# Worked Problems in Binder Design: A Helical Face of a WXG100 Protein

The target is a WXG100 family protein from Brachybacterium phenoliresistens, a family known for export through type VII secretion.

Target sequence: MKKGMNPAAVQQMATQISTAGEDVRGKFDGANARIQELDWTGEDADRYRGEFADQIGQLVQQVVQGAQDFSDRAIQNAQQQTDTSSQ

The site is a long helical face. Greasy residues (I17, V24, F28, I56, L59, V63, F70) run along it, with charged K27, R34, R47 and E51 among them. W40, in a loop, and Y48 lie towards one end.

The binder is a 90-residue minibinder with three helices. Helices 1 and 3 supply the starting contacts.

Starting sequence: SKKIDKSFRKIEEAMKKFMKKMKNDDDDDIEKIQKKVDKYREEVEEVIDEEEEGGGGDDDEEELQKIIIELLKAIIIFLGIIVDFAEKSQ

Modelled complex:
Amino acid sequence: MKKGMNPAAVQQMATQISTAGEDVRGKFDGANARIQELDWTGEDADRYRGEFADQIGQLVQQVVQGAQDFSDRAIQNAQQQTDTSSQ
Amino acid sequence: SKKIDKSFRKIEEAMKKFMKKMKNDDDDDIEKIQKKVDKYREEVEEVIDEEEEGGGGDDDEEELQKIIIELLKAIIIFLGIIVDFAEKSQ
């Protein structure tokens, strides 16, 4: 029998997920800037920079997007639980 | 560098499968989700070990590897938070 979580606890955890996602994005932005600043040239360097930006950037976007989608669904479930409680 | 790219692809595909399973929310075993996170952590550690053994090149290449490892660690921590949230939301 499902009861759902406390709505306040769900919102607090959703904030933690959003904050962790922002931290991952921040670390990617720093890494990408650092990689571009390296005095490293040539065909291997150009390919690596492009693949890092594409592949890791997509990974970061997918992680943040997926976490946001999951958090939104949990908030909606908690809101329905509050409405059902009838105050 | 090419080994790093292949490791990123494996991690990306594993994370896509993990996020898709979380989206479906089919009342799955939380232990299975935790095992997948542990498996991803082991794969990241293996990548770190391979890069250290294959290292000994330029300082720039070592710094690049450290930057990537820090990002992978942040992703693993983030995945752990999602698993904890999934357990409590059930």

All structures and outcomes here are computed; none is measured. Each mutant is compared with the parent sequence, the best design so far.

## I11W + L64Q

Categorise I11W + L64Q: affinity-enhancing, affinity-reducing, or affinity-neutral.

Result: Predicted affinity-reducing. The parent sequence stays. In it, L64 on helix 3 nestles among the target's I35, L38, W40 and Y48, while I11 on helix 1 only grazes L59. The mutant's pose is too uncertain to read new contacts. One plausible reason is that polar glutamine suits that greasy cluster less well than leucine, though I11W may share the blame.

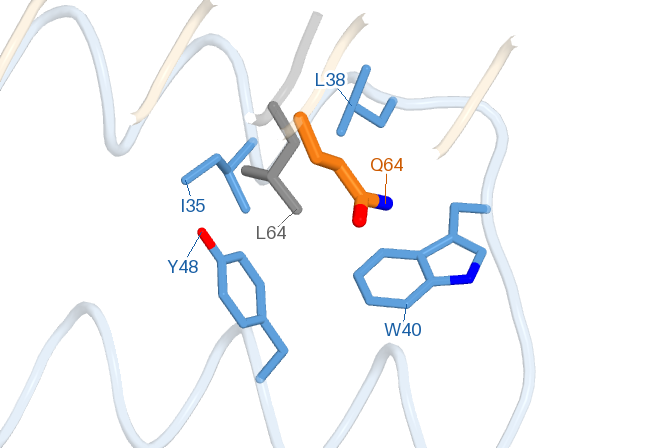
Close-up of L64Q with target residues I35, L38, W40 and Y48; the old side chain is gray, the new one orange and the target blue. In every panel, a dashed line is a polar contact in that particular model; some don't hold up in repeat predictions, and the text doesn't count them.

## R9E + E63V

I hope you don't mind my asking, but does R9E + E63V reduce how well the binder holds onto the target?

Result: Yes, the predicted hold is reduced, and neither swap is kept. E63 on helix 3 forms a salt bridge with the target's R34; R9 on helix 1 has no steady partner. The mutant's placement is unreliable, so its contacts stay unknown. Uncharged valine cannot pair with R34, which may explain part of the loss.

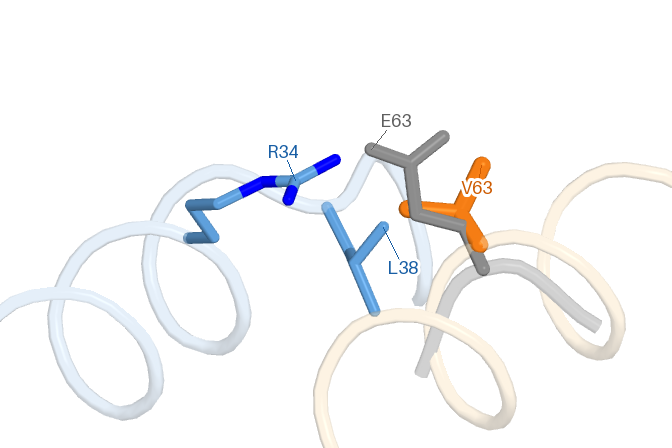
Close-up of E63V with target residues R34 and L38.

## D5R + I67F + A74E + F85Y

True or false: with D5R + I67F + A74E + F85Y, the binder is predicted to bind the target less well than the parent sequence.

Result: True; it is expected to bind less well, and the parent sequence stands. D5 on helix 1 sits near the target's E51, a like charge. On helix 3, I67 packs against A31 and R34, A74 against K27, and F85 against a greasy group including M13, I17 and F70. By charge alone, D5R and A74E look favourable, so charge does not explain the result. With no dependable pose, the culprit stays open.

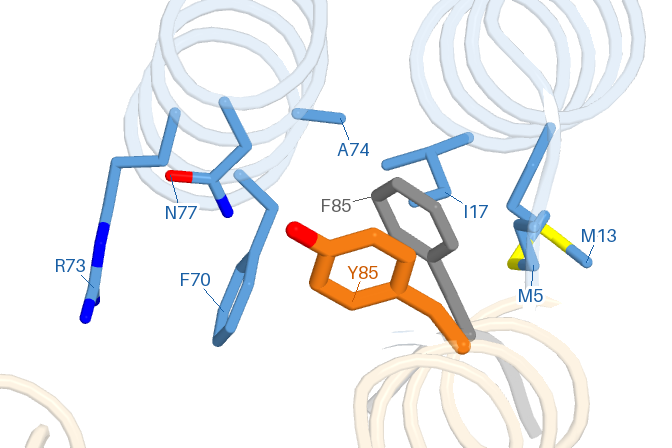
Close-up of F85Y with target residues M5, M13, I17, F70, R73, A74 and N77.

## G57F + D60A + L64Y + I81A

Is predicted binding lost with G57F + D60A + L64Y + I81A?

Result: No, it's gained, and all four swaps carry forward. On helix 3, A60 trades the target's L38 for W40, and Y64 keeps I35, W40 and Y48 while leaving L38. A81 only brushes A20, where I81 had packed on I17. F57, in a loop, has no steady contact. Elsewhere, R9 now pairs with E51, and S1 makes a backbone hydrogen bond to Y48. Tyrosine's aromatic ring may suit W40 and Y48, but the swaps are not separated.

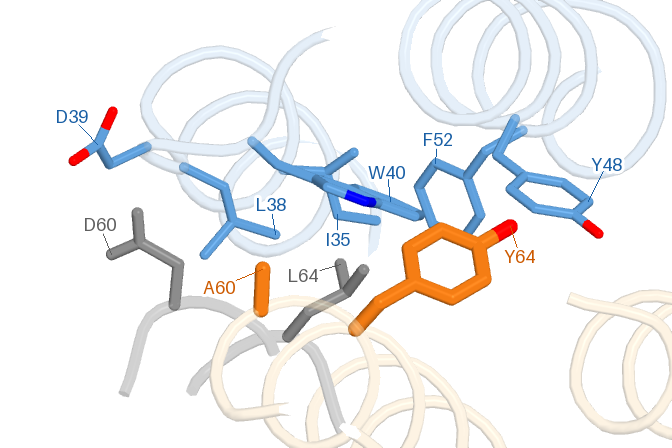
Close-up of L64Y and D60A with target residues I35, L38, D39, W40, Y48 and F52.

## I4L + F85Y

Would you please tell me where the I4L + F85Y variant stands relative to the parent sequence in predicted binding to the target?

Result: Ahead of it, so both swaps are kept. On helix 1, L4 holds the target's Y48 but gives up W40. On helix 3, Y85 keeps M13 and I17, leaves M5 and A74, and adds Q16. Y64 also gains a side-chain hydrogen bond to Y48's backbone. Tyrosine's hydroxyl may sit more comfortably than phenylalanine beside polar Q16. F85Y also appeared in a weaker mutant, so its company matters.

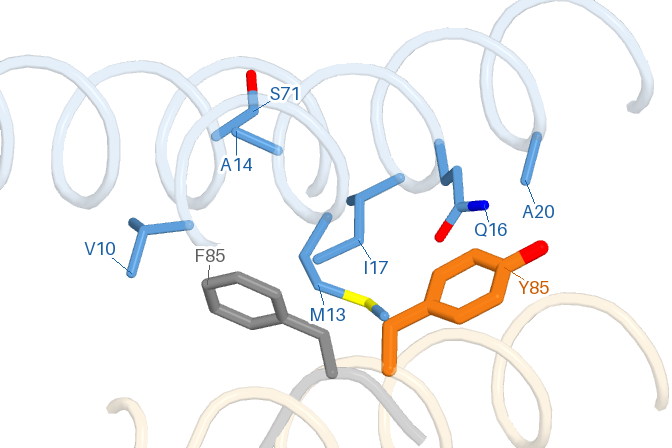
Close-up of F85Y with target residues V10, M13, A14, Q16, I17, A20 and S71.

## F18L + K88A

Would F18L + K88A disrupt predicted binding to the target?

Result: No, binding looks undisturbed, and the parent sequence is retained. Neither F18 on helix 1 nor K88 on helix 3 has a steady target contact in this parent, and neither replacement finds one. That probably explains the small effect. Binder residue I75 does pick up the target's V63, without a clear benefit.

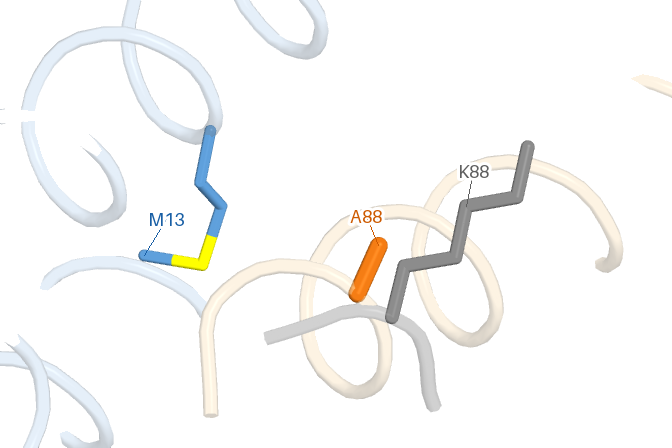
Close-up of K88A with target residue M13.

## S1M + L4F + I67V + A74V

Categorise S1M + L4F + I67V + A74V: affinity-enhancing, affinity-reducing, or affinity-neutral.

Result: Affinity-reducing, by a large predicted margin; nothing is kept. In the parent, S1 uses its backbone to hydrogen-bond the target's Y48, and L4 packs on Y48 too. I67 covers A31, R34 and I35, and A74 rests on K27. The mutant has no trustworthy pose. Valine is smaller than isoleucine and may cover the patch around I35 less fully, but four swaps together leave the cause unsettled.

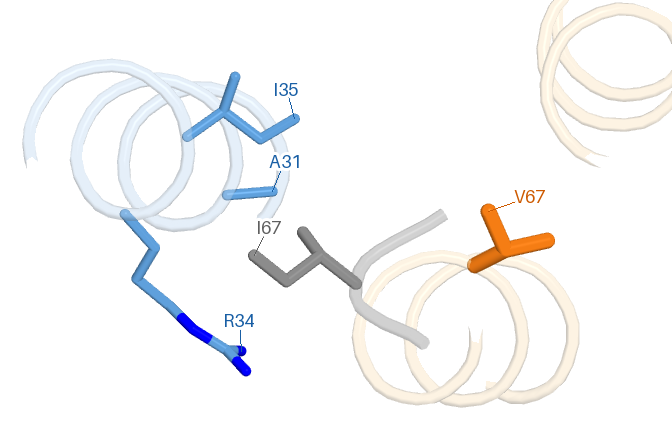
Close-up of I67V, laid onto the earlier design's pose, with target residues A31, R34 and I35.

## K16L + I68Y

I hope you don't mind my asking, but does K16L + I68Y reduce how well the binder holds onto the target?

Result: Yes, the predicted hold is reduced, and the parent sequence remains. Y68 on helix 3 keeps the target's F52 and even adds I56, while L16 on helix 1 grazes L59 just as K16 did. The visible loss is elsewhere: Y64's hydrogen bond to Y48's backbone disappears. Losing that polar link may outweigh the added greasy contact.

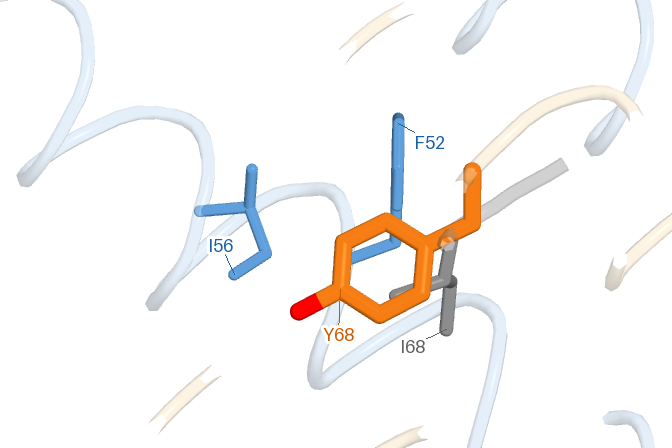
Close-up of I68Y with target residues F52 and I56.

## D5R + I30P

True or false: with D5R + I30P, the binder is predicted to bind the target less well than the parent sequence.

Result: True, it is expected to bind less well; neither swap is adopted. In this parent, D5 on helix 1 bridges to the target's R47 and hydrogen-bonds to Y48. R5 instead pairs with E51 and sits near R47, a like charge. That repulsion may cancel the new attraction. I30 on helix 2 has no steady contact, but proline fits poorly within helices, so I30P is also a suspect.

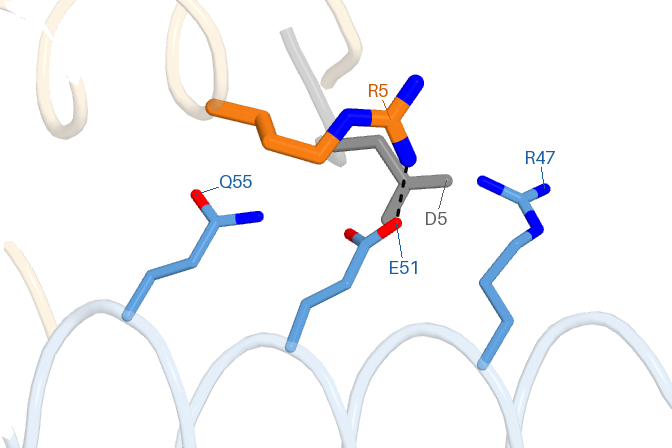
Close-up of D5R, with the old binder laid onto the new pose, and target residues R47, E51 and Q55.

## L4V + I75E

Is predicted binding lost with L4V + I75E?

Result: Yes, binding is expected to decline, and the parent sequence stays. V4 on helix 1 still packs on the target's Y48. On helix 3, E75 hovers near V24 and V63, having lost I75's light touch on V60. A charged side chain beside greasy valines is a likely cost, although the shorter V4 could contribute.

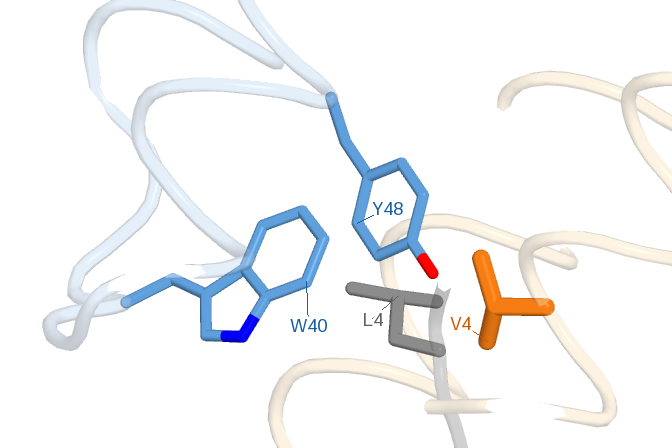
Close-up of L4V with target residues W40 and Y48.

## M19V + E70Q

Would you please tell me where the M19V + E70Q variant stands relative to the parent sequence in predicted binding to the target?

Result: Far behind it, so both swaps are dropped. M19 on helix 1 packs on the target's Q62 and V63, and E70 on helix 3 forms a salt bridge with R34. The mutant cannot be placed with confidence. Neutral glutamine cannot keep a salt bridge, which is a reasonable partial explanation, but M19V is not tested apart.

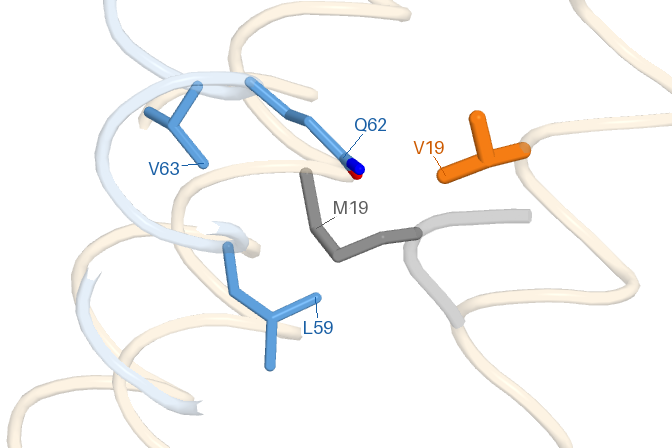
Close-up of M19V, laid onto the earlier design's pose, with target residues L59, Q62 and V63.

## E61R + I68A

Would E61R + I68A disrupt predicted binding to the target?

Result: Yes, binding is expected to be badly disrupted; the parent sequence holds its place. R61 on helix 3 looks busy, packing on the target's W40 and bridging to D44. Nearby, A68 merely grazes F52, where I68 had packed firmly. Alanine's small side chain probably leaves F52 poorly covered. New contacts at one position need not rescue a mutant.

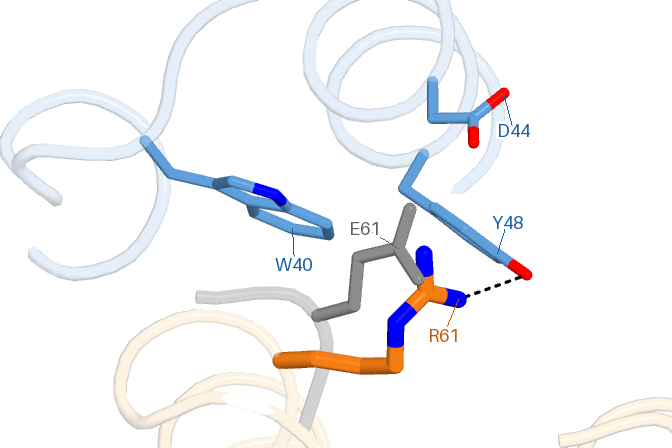
Close-up of E61R with target residues W40, D44 and Y48.

## L71A + F78L

Categorise L71A + F78L: affinity-enhancing, affinity-reducing, or affinity-neutral.

Result: Predicted affinity-enhancing, and both swaps join the parent sequence. On helix 3, A71 keeps the target's F28 but releases K27 and F52. L78 holds A20, G21, V24 and A67, gaining I17 and losing V63. On helix 1, M15 newly reaches F28 and V60. The smaller side chains may let neighbours settle better, though the pair cannot be divided.

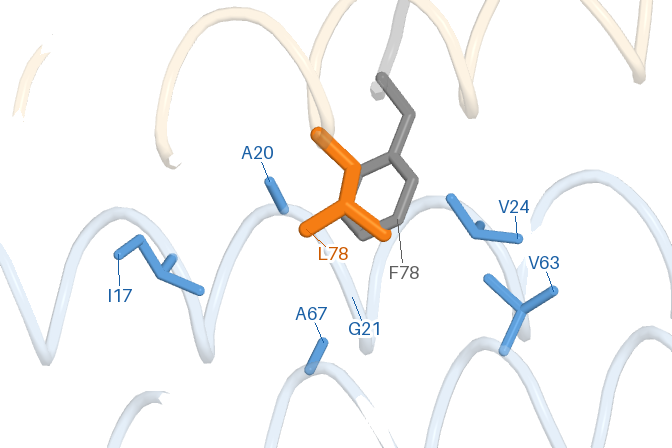
Close-up of F78L with target residues I17, A20, G21, V24, V63 and A67.

## F8E

I hope you don't mind my asking, but does F8E reduce how well the binder holds onto the target?

Result: Yes, the predicted hold is greatly reduced, and F8 stays. This residue on helix 1 packs on the target's E51, F52 and I56. E8 loses that packing and brings a negative charge close to E51, so repulsion is a likely cause. R9's salt bridge with E51 also vanishes. As the only swap, F8E carries the whole effect.

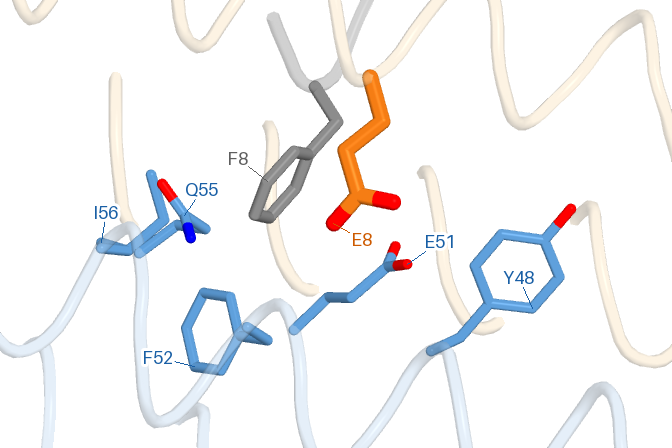
Close-up of F8E with target residues Y48, E51, F52, Q55 and I56.

## Y64L

True or false: with Y64L, the binder is predicted to bind the target less well than the parent sequence.

Result: True, it is expected to bind far less well, so Y64 is retained. On helix 3, Y64 packs on the target's I35, W40, Y48 and F52, and its side chain hydrogen-bonds to Y48's backbone. L64 keeps only I35. Leucine has neither an aromatic ring nor a hydroxyl, which probably accounts for the drop. This lone swap shows the value of tyrosine here.

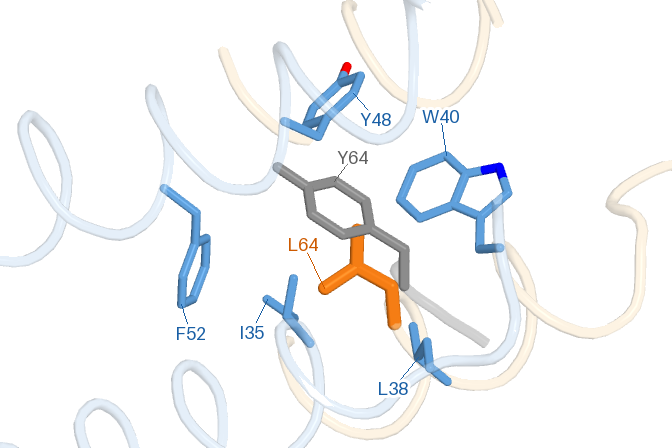
Close-up of Y64L with target residues I35, L38, W40, Y48 and F52.

## F8M + F18R + Y64I + A71I

Is predicted binding lost with F8M + F18R + Y64I + A71I?

Result: Yes, binding is expected to decline steeply, and no swap survives. In the parent, F8 and F18 on helix 1 pack on greasy target residues, including I56 and V63 respectively. On helix 3, Y64 holds the W40 and Y48 region, and A71 touches F28. The mutant's pose is not reliable. Isoleucine, like leucine, lacks tyrosine's hydroxyl, so Y64I likely contributes; the other shares are unknown.

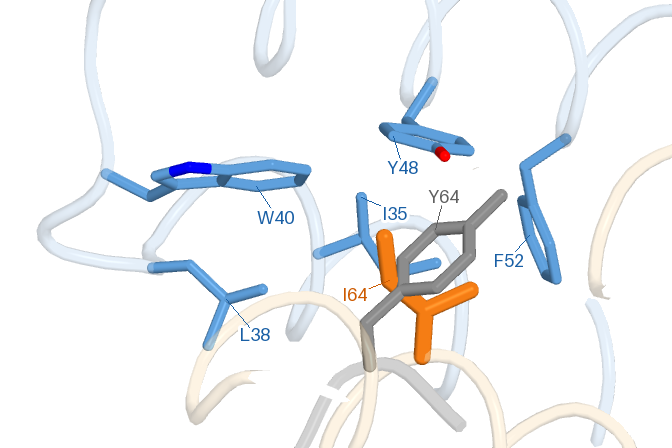
Close-up of Y64I with target residues I35, L38, W40, Y48 and F52.

## E12R

Would you please tell me where the E12R variant stands relative to the parent sequence in predicted binding to the target?

Result: Ahead of it, and R12 is carried forward. On helix 1, E12 only skims the target's Q55, I56 and L59. R12 hydrogen-bonds to Q55 and packs on both Q55 and I56. Arginine's long chain, greasy along its length and polar at its tip, may suit this mixed spot. The gain comes despite losing two salt bridges, R9 with E51 and E63 with R34.

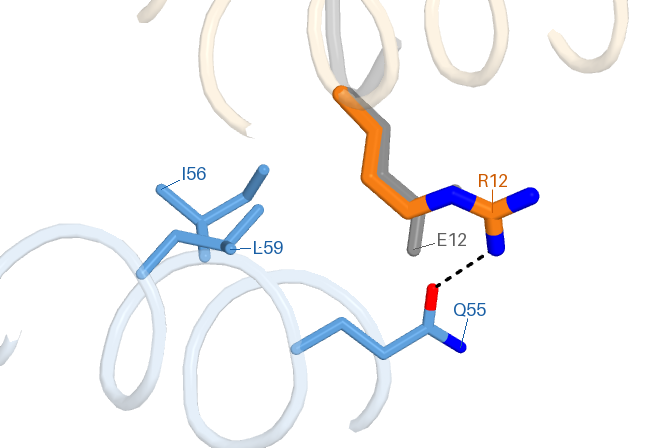
Close-up of E12R with target residues Q55, I56 and L59.

## M15L + S89V

Would M15L + S89V disrupt predicted binding to the target?

Result: Yes, binding is expected to weaken, and the parent sequence stands. On helix 1, L15 keeps the target's I56 and L59 but loses F28 and V60. V89, near the end of helix 3, makes only loose contacts around K3 and G4, much as S89 did. Methionine's longer side chain may cover more of the greasy strip, though S89V is not ruled out.

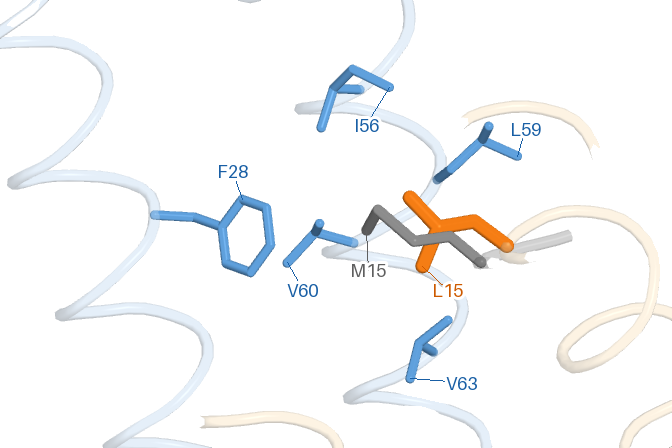
Close-up of M15L with target residues F28, I56, L59, V60 and V63.

## The Final Design

The best design is the E12R mutant, which also carries G57F, D60A, L64Y, I81A, I4L, F85Y, L71A and F78L. It is predicted to bind far better than the start, with a confidently modelled interface.

Final sequence: SKKLDKSFRKIREAMKKFMKKMKNDDDDDIEKIQKKVDKYREEVEEVIDEEEEGGGFDDAEEEYQKIIIEALKAIIILLGAIVDYAEKSQ

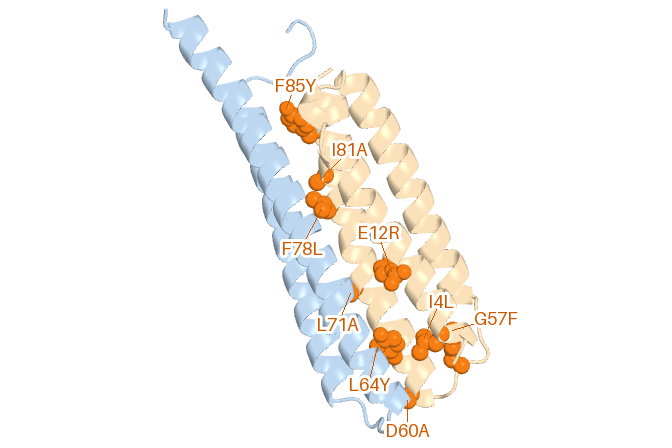
The whole final complex, target pale blue and binder pale orange, with side chains that differ from the start as orange spheres.

## What This Target Wants from a Binder

The predictions favor an aromatic side chain with a hydroxyl at position 64, facing the target's I35, W40, Y48 and F52. Y64L alone is costly, so greasy bulk is not enough.

Position 8 favors phenylalanine against F52 and I56; avoid a negative charge there, beside E51. Position 12 favors arginine, which can engage Q55 and I56 together. These two lessons also rest on single swaps.

Other lessons are less certain because edits came together. Leucine at 4, methionine at 15 and 19, and isoleucine at 67, 68 and 75 look worth keeping as greasy cover. Alanine at 71 and leucine at 78 arrive together in an improved design, so their separate merits are unknown. Tyrosine at 85 appears in both a weaker and a stronger mutant, and depends on its company.

For charge, D5 facing R47 and E70 facing R34 seem worth preserving. The E63 bridge to R34 looks dispensable, since E12R improves the prediction without it. Be wary of charges against the greasy strip, and of judging a swap by its new contacts alone.